# A minibinder against a bacterial DUF1579 domain-containing protein

The target sequence, which may be one domain of the protein: MAATSAPSGAHDFDFQFGEWRVHHRVKRPATKDWMEFDGTSSVRPVMGGSANVEDNRFDKASGVTRGVALRAFDQETGLWAIWWVDGRAPHGPIDPPVKGRFDKGVGTFYSDGAIDGKAMRVRYTWSRITPRSARWEQAYSFDGEKSWDTNWVMDFERTS

The starting minibinder, 77 residues long: MKKEKRKKVIEKLDELADDLVIKRKIIIYIIIIKIISYLENEDNPDFLKKIYDFLEKNKEYLGDEAEEILEMIEEVI

Computed backbone of the complex, before any changes:
Amino acid sequence: MAATSAPSGAHDFDFQFGEWRVHHRVKRPATKDWMEFDGTSSVRPVMGGSANVEDNRFDKASGVTRGVALRAFDQETGLWAIWWVDGRAPHGPIDPPVKGRFDKGVGTFYSDGAIDGKAMRVRYTWSRITPRSARWEQAYSFDGEKSWDTNWVMDFERTS
Amino acid sequence: MKKEKRKKVIEKLDELADDLVIKRKIIIYIIIIKIISYLENEDNPDFLKKIYDFLEKNKEYLGDEAEEILEMIEEVI
């Protein structure tokens, strides 16, 4: 008996396959200044299409750095998990993944559970997705999701 | 003098924080936020001692930034 599908999310990141120019904004916590720099992102499917790799280059004034995100879809839960590896510490500990899903063209992902009780959560948001552009945001909450502090924004423009 | 040392340490921590965001080092980022808040608003020395002890015990797992922060805390203790 073939399993009837729940709506499959396995193709939710297909929009991102290819090459991108990325403009970054990162907020400093004390001055509240937004620091800006550019970079690139290259995204390819792996694991037969149920996962993908985002290969990032950050072109900061202090030098070029790199990082890789692995995103994997779990058909049984209908959720994506996202892990990050920092290229400057490739054997360093890897944090638990953020997990989430896309709904109506918006992807929302959370850290798994609260850090130090309910005091802290991380949220990723993918939005404003078109064939040639997208936005990603990271926000932290320190008060049980009553408020969110966005501290990193990426604006993607497709180059191929 | 104490106020100027705190301001200089806050600036160093603030600069380190955006790099930690990019590295997605969440635990160390939270510690930086707590230290900055302390240096701007409080004089509870037990708070900094607790943070110092936590960083010392876990610096191998938290990375090189933990040692940078330890040095900064020592400037204002």

The target site is mostly β-strand. In the starting design, binder helix 1 lies against the target's R28, F37, K60 and W152, and the following loop reaches target W84 and Y124. Binder helix 2 covers target I115, M120, Y140 and F142, and both helices meet the target loop at P29 and A30.

All structures and binding outcomes here are computed estimates, with no measurement behind them. Changes always refer to binder residues, and each candidate is compared with the parent sequence, the best design up to that point.

## Helix 1, the loop and helix 2

Candidate 1 makes three changes in helix 1: D14E, D18N and I22K. D14 hydrogen-bonds to the target's A30 backbone and T31, D18 forms salt bridges with target R28 and K60, and I22 sits among target F37, F58, K60 and W152. The set is predicted to destabilize the complex greatly, and no reliable binding position emerges. A lysine among aromatic rings and beside another lysine is a plausible cause, though the lost acid at 18 could also matter.

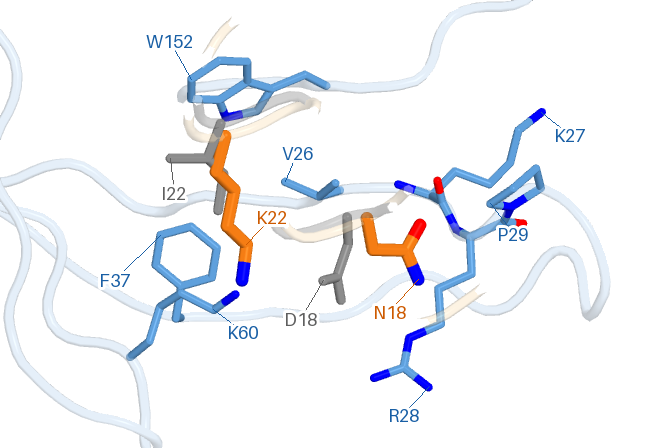
I22K and D18N laid onto the parent's pose near target R28, F37, K60 and W152, with old side chains gray, new ones orange and target residues blue. In every panel, a dashed line is a polar contact in that particular model; the description keeps to bonds found in a majority of the models.

Candidate 2 combines I10E, K23I, I30V and I36G. I10 grazes target A30 and I36 rests on it, K23 lies along target D86 and R88, and I30 meets target I115, M120 and F142. These changes are expected to hurt. The model cannot place the binder with confidence, so blame is hard to assign, but glycine both removes a contact and tends to weaken a helix.

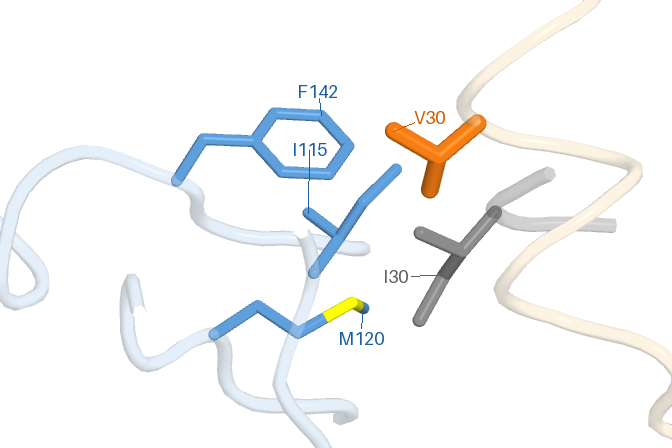
I30V beside target I115, M120 and F142.

Candidate 3 carries E15K, K23E and Y29R. E15 touches target R28, K23 is near the like charge of target R88, and Y29 leans on target Y140. The combination is predicted to be very harmful, leaving the binding geometry uncertain. Any benefit of an acid near R88 may be outweighed by a new positive charge near R28 or by losing the tyrosine ring.

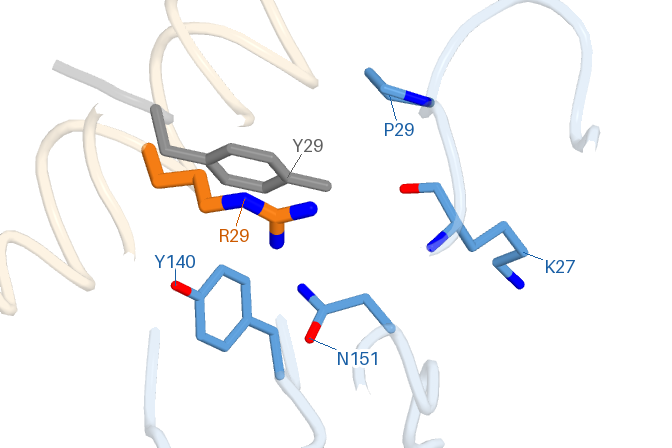
Y29R laid onto the parent's pose, with target K27, P29, Y140 and N151.

Candidate 4 brings D18E, V21Y and R24M. D18 pairs with target R28 and K60, and V21 touches target V26 and W152. R24, in the loop, lies among target W84, Y124, W136 and W152 and hydrogen-bonds to Y124. A large destabilization is predicted, with no dependable model of the complex. Tyrosine may crowd position 21, and methionine cannot reproduce arginine's polar interactions.

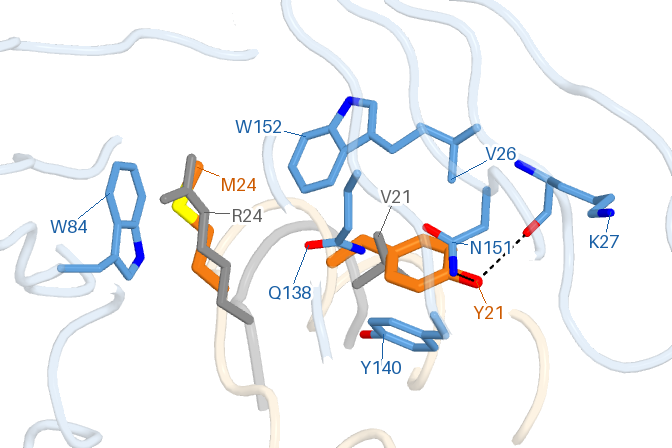
R24M and V21Y near target V26, W84, Y140 and W152.

Candidate 5 changes that loop arginine alone, as R24T, and is expected to hurt. The binder's placement is again unresolved, but this time one residue is responsible. Arginine's flat, charged tip stacks well against aromatic rings, which threonine is probably too short to reach. The starting design remains the parent sequence.

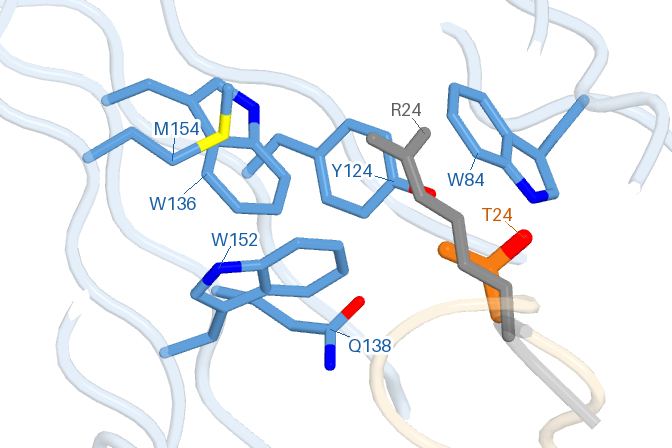
R24T with target W84, Y124, W136 and W152.

Candidate 6 has D14S, D18V, I22L and K34M. D14 bonds to the target's A30 backbone and T31, D18 to target R28 and K60, and I22 lies against target F37 and W152. K34, in helix 2, has no lasting target contact. The set is predicted to stabilize the complex and becomes the parent sequence. S14 keeps the bond to A30, V18 gives up the salt bridges to rest on target R28 and M35, L22 holds F37 and W152, and M34 reaches target I115 and F142. Added nonpolar contact probably explains the gain, though no single change can be credited.

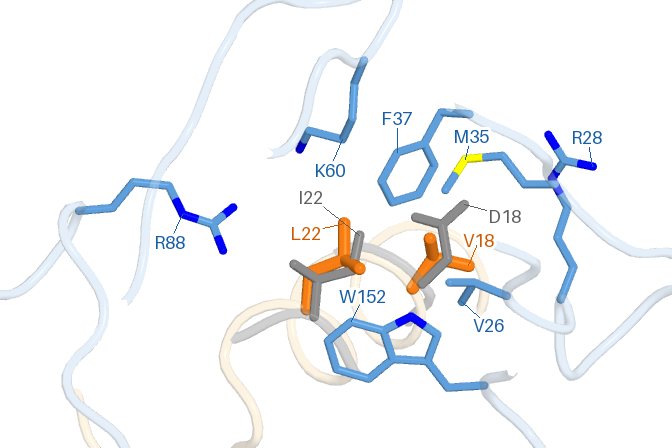
I22L and D18V among target R28, M35, F37, K60 and W152.

Candidate 7 introduces L22I, K23L and E40D. L22 contacts target F37, K60 and W152, K23 touches target D86 and R88 and makes a backbone hydrogen bond to target W84, and E40 skims target A30. This is expected to hurt badly. I22 trades K60 for target V26, L23 lacks the W84 bond, and D40 falls out of contact. Since isoleucine occupied position 22 at the start, the loss of lysine at 23 is a reasonable suspect.

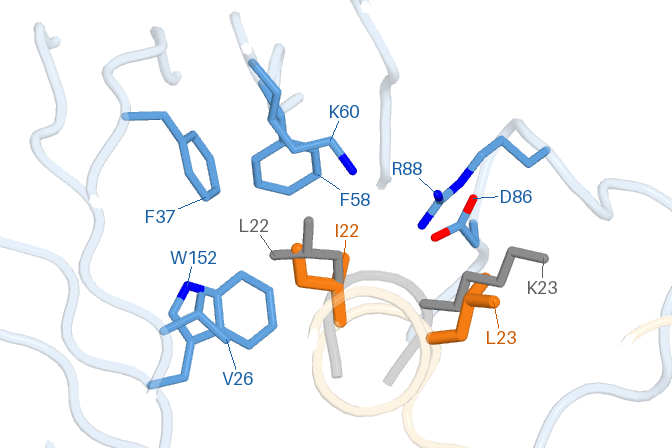
L22I and K23L near target F37, K60, D86, R88 and W152.

Candidate 8 is the single change I26M, at a helix 2 residue that rests on target V122. It is predicted to be harmless, with no clear benefit, and is not kept. Methionine also reaches target M120, R121 and Y140, but S14 loses its packing on target A30 and K23 its bond to target W84. The gains and losses may cancel.

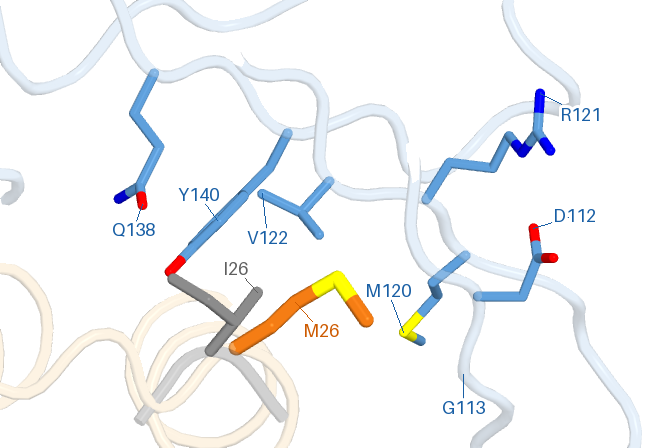
I26M with target M120, R121, V122 and Y140.

Candidate 9 joins L22Q, I27Q and F54L. L22 sits against target F37, K60 and W152, I27 against target M120, and F54, from helix 3, against target I115. The prediction is that they destabilize the complex. Q22 hydrogen-bonds to K60 but leaves both aromatic rings, Q27 shifts to I115, and L54 only brushes I115. An exposed hydrogen bond is probably poor compensation for the lost nonpolar packing.

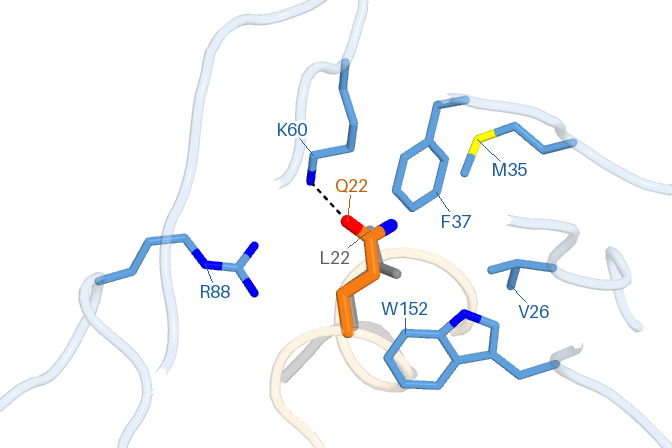
L22Q near target F37, K60 and W152.

## Helices 2 and 3 along the target sheet

Candidate 10 consists of Y29F, E40W and K50A. Y29 lies on target Y140 and hydrogen-bonds to target N151, E40 is at the edge of target A30, and K50 touches target D116. Together they are predicted to be very harmful, and the binder finds no well-defined position. Phenylalanine lacks the hydroxyl that could bond to N151, although the bulky tryptophan or the missing lysine may contribute as much.

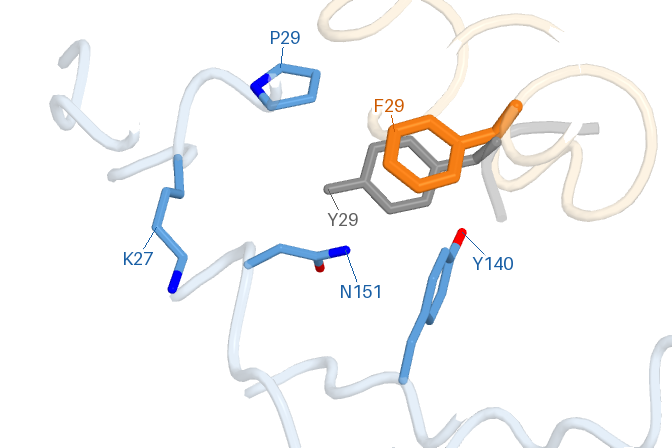
Y29F with target K27, P29, Y140 and N151.

Candidate 11 contains I30T, E40K and F54L. I30 contacts target I115, M120, Y140 and F142, E40 just reaches target A30, and F54 covers I115. Little change in stability is expected, so the parent sequence stays. T30 retains only M120 and F142, K40 hydrogen-bonds to the A30 backbone, and L54 touches I115 and target D116. The new bond may offset the thinner packing at 30.

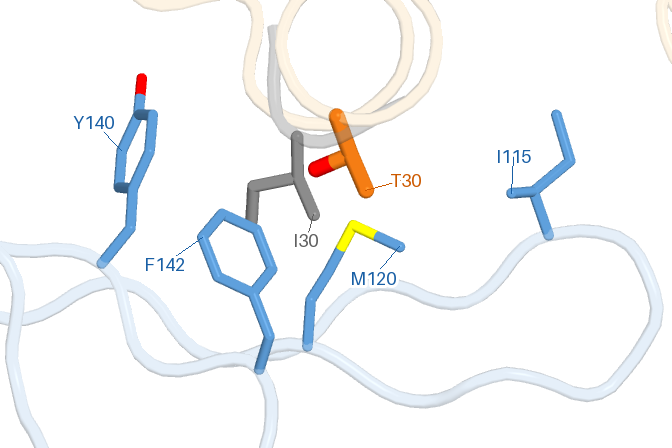
I30T beside target I115, M120, Y140 and F142.

Candidate 12 groups I36V, E40V and F54L. I36 rests on target P29, with E40 near target A30 and F54 on target I115. The complex is predicted to be strongly destabilized, and its arrangement cannot be trusted. F54L was tolerated in candidate 11, so suspicion falls on the valines, which shorten the side chains facing the target loop and favor a helix only weakly.

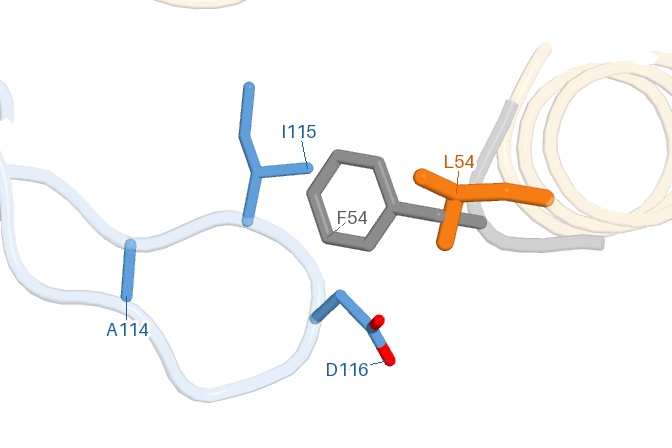
F54L next to target A114, I115 and D116.

Candidate 13 makes one change, I33V, where isoleucine touches target P29 and F142. It is expected to help and is carried forward. V33 only lightly meets P29 and target Y140, so its own contacts do not explain the gain. Elsewhere V18 reaches target V26, D19 forms a salt bridge with target K60, and I27 meets target I115, suggesting that the smaller residue lets the binder settle differently.

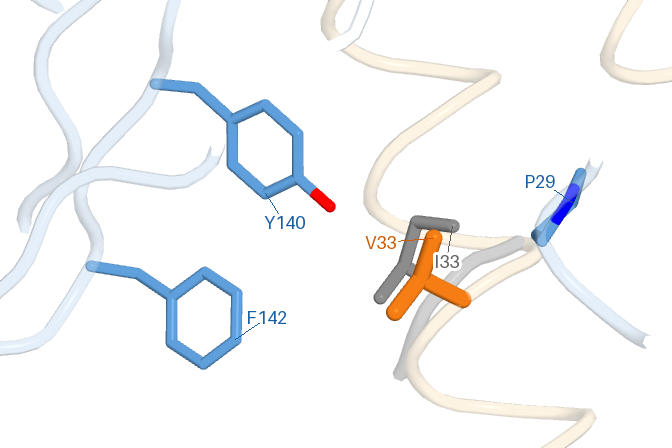
I33V with target P29, Y140 and F142.

## The end of helix 1 and the neighboring helices

Candidate 14 combines V21I, K23P and Y61W. V21 touches target V26 and W152, K23 lies by target D86 and R88, and Y61 in helix 3 hydrogen-bonds to target D95. These are expected to hurt severely. I21 adds target N151, P23 turns toward target W84 and Y124, and W61 loses the bond and only grazes target P93. L22 also leaves target F37, and R24 leaves W152. Proline probably distorts the end of the helix and displaces both neighbors.

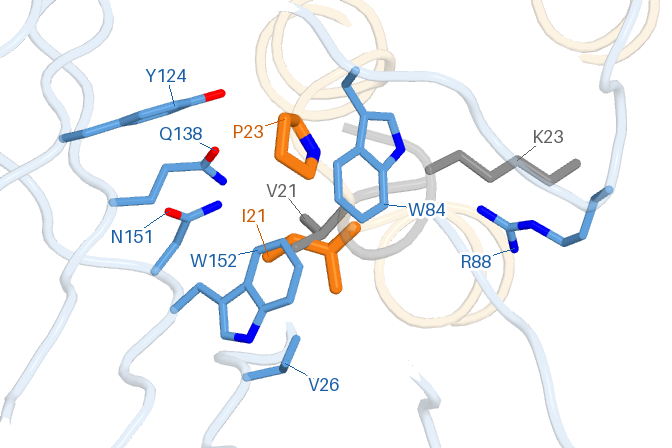
V21I and K23P near target V26, W84, R88, Y124 and W152.

Candidate 15 has V21A, I26M and I31V. V21 sits on target V26 and W152, I26 on target V122 and Q138, and I31 on target I115. Predicted to be helpful, the set becomes the parent sequence. A21 makes only light contacts, M26 adds target Y140, and V31 stays on I115, while L22 gains V26 and R24 gains target W136. I26M was neutral alone on an earlier parent, so the smaller side chains may be what allows closer seating.

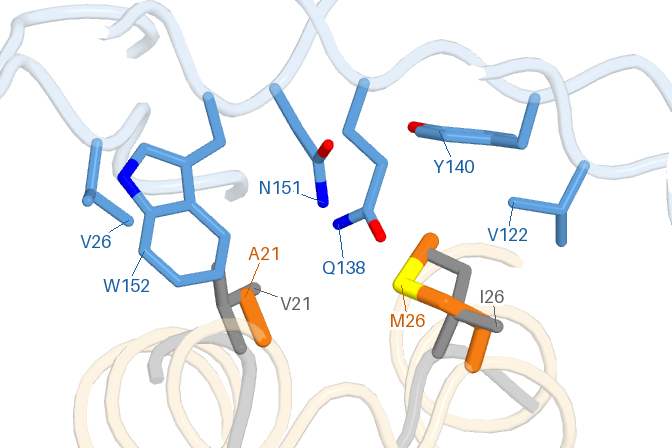
I26M and V21A among target V26, V122, Q138, Y140 and W152.

Candidate 16 brings I30V, E40K and I51M. I30 contacts target I115, M120, Y140 and F142, while E40 and I51 only skim target A30 and I115, respectively. The changes are predicted to stabilize the complex and are kept. V30 preserves its partners, K40 hydrogen-bonds to the A30 backbone, and M51 rests more fully on I115. A21 also gains a backbone hydrogen bond to target Q138, and K25 a salt bridge with target D95. These additions likely share the credit, and the result suggests that I30V was not the main problem in candidate 2.

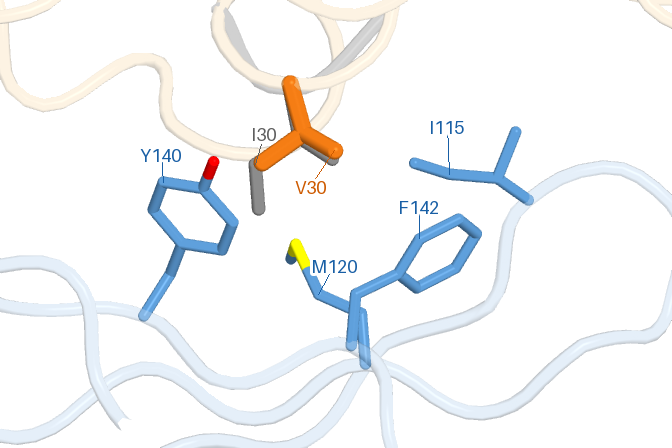
I30V with target I115, M120, Y140 and F142.

Candidate 17 carries A21L, L22Y, M34Y and F54L. A21 bonds to target Q138, L22 touches target V26, F37 and W152, M34 touches target F142, and F54 covers target I115. The set is expected to make little difference and is not adopted. L21 exchanges its bond for contact with target N151 and W152. Y22 keeps its partners and adds target K60 and a backbone bond to target W84, Y34 stays on F142, and L54 loosens on I115. Larger side chains evidently fit here, but S14, A17 and V18 lose contacts, which may cancel any benefit.

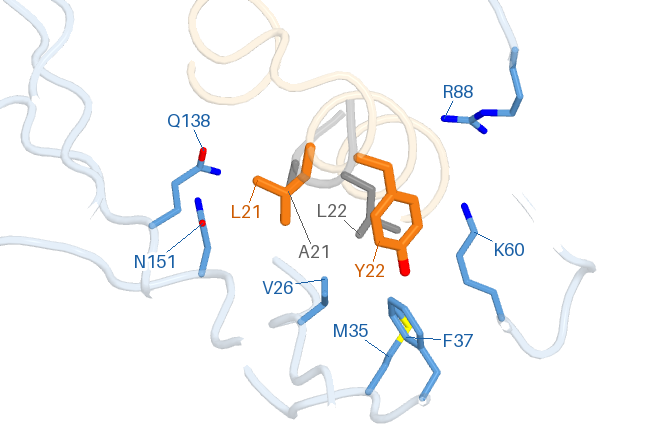
L22Y and A21L near target V26, F37, K60, Q138 and N151.

## The periphery of the interface

Candidate 18 makes K2S, P45R and I73L, in helices 1, 3 and 4, where none of the old residues has a stable target contact. It is predicted to be harmful. The new residues also stay clear of the target, although K25 loses its salt bridge with target D95 and V30 leaves target F142. Direct contacts do not explain this, and an effect on the binder's own fold is possible.

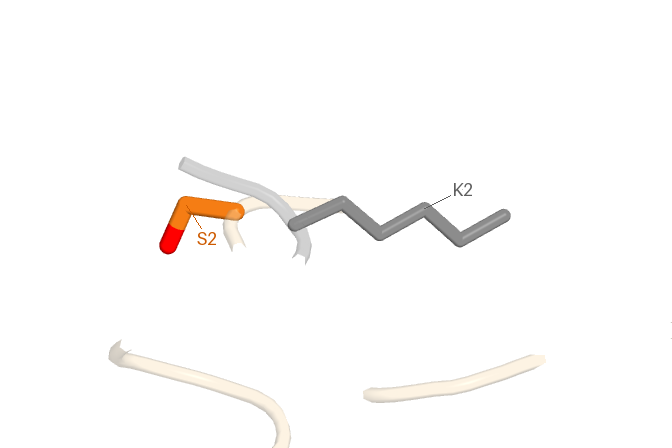
K2S, with no target residue close enough to be drawn.

Candidate 19 consists of P45R, K50E and I77L. K50 touches target D116, and the other two are away from the interface. The changes are expected to hurt. E50 puts a negative charge beside D116, and the salt bridge from K25 to target D95 again disappears. Repulsion is a likely factor, but P45R, shared with candidate 18, may also disturb helix 3.

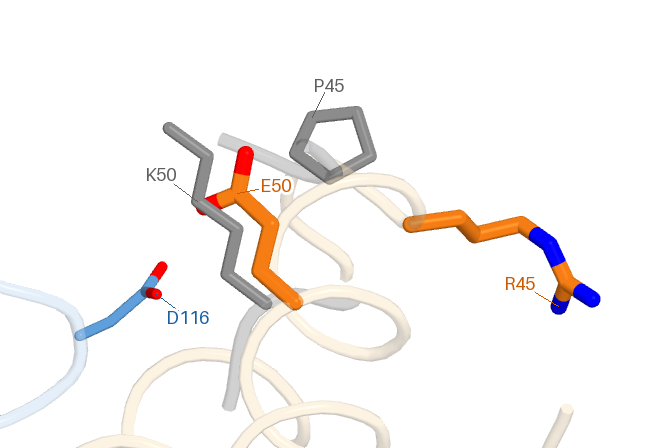
K50E and P45R, with target D116.

## The resulting complex

The best design is candidate 16, which accumulates D14S, D18V, V21A, I22L, I26M, I30V, I31V, I33V, K34M, E40K and I51M. It is predicted to form a far more stable complex than the starting design, and its interface is modelled with confidence.

Its sequence: MKKEKRKKVIEKLSELAVDLALKRKMIIYVVIVMIISYLKNEDNPDFLKKMYDFLEKNKEYLGDEAEEILEMIEEVI

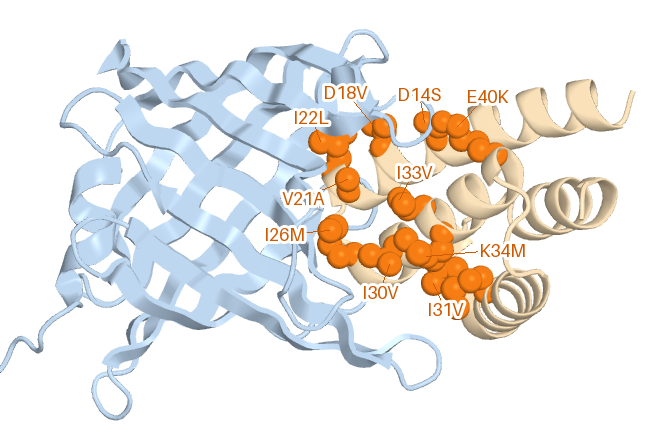
The whole final complex, with the target pale blue, the binder pale orange and side chains that differ from the start as orange spheres.

## What this target wants from a binder

The predictions favor an arginine at binder position 24, set among target W84, W136 and W152, and two nonpolar contact areas. In one, V18 and a leucine or possibly tyrosine at 22 cover target V26, M35, F37 and W152. In the other, binder positions 26, 27, 30, 31, 34, 51 and 54 cover target I115, M120, V122, Y140 and F142. Bigger is not reliably better: valine is favored over isoleucine at 33, and the best design has alanine at 21.

Around these areas, the favored design uses S14 and K40 to hydrogen-bond to the target's A30 backbone, D19 to pair with target R88, and K25 and K50 to face target D95 and D116. K23, Y29, I36 and P45 are worth keeping, since every candidate that replaced one was predicted to do worse, though always alongside other changes. With that same caveat, the predictions argue against lysine or glutamine at 22, proline at 23 and an acid at 50. The clearest thing to avoid is shortening R24, which is predicted to be harmful on its own.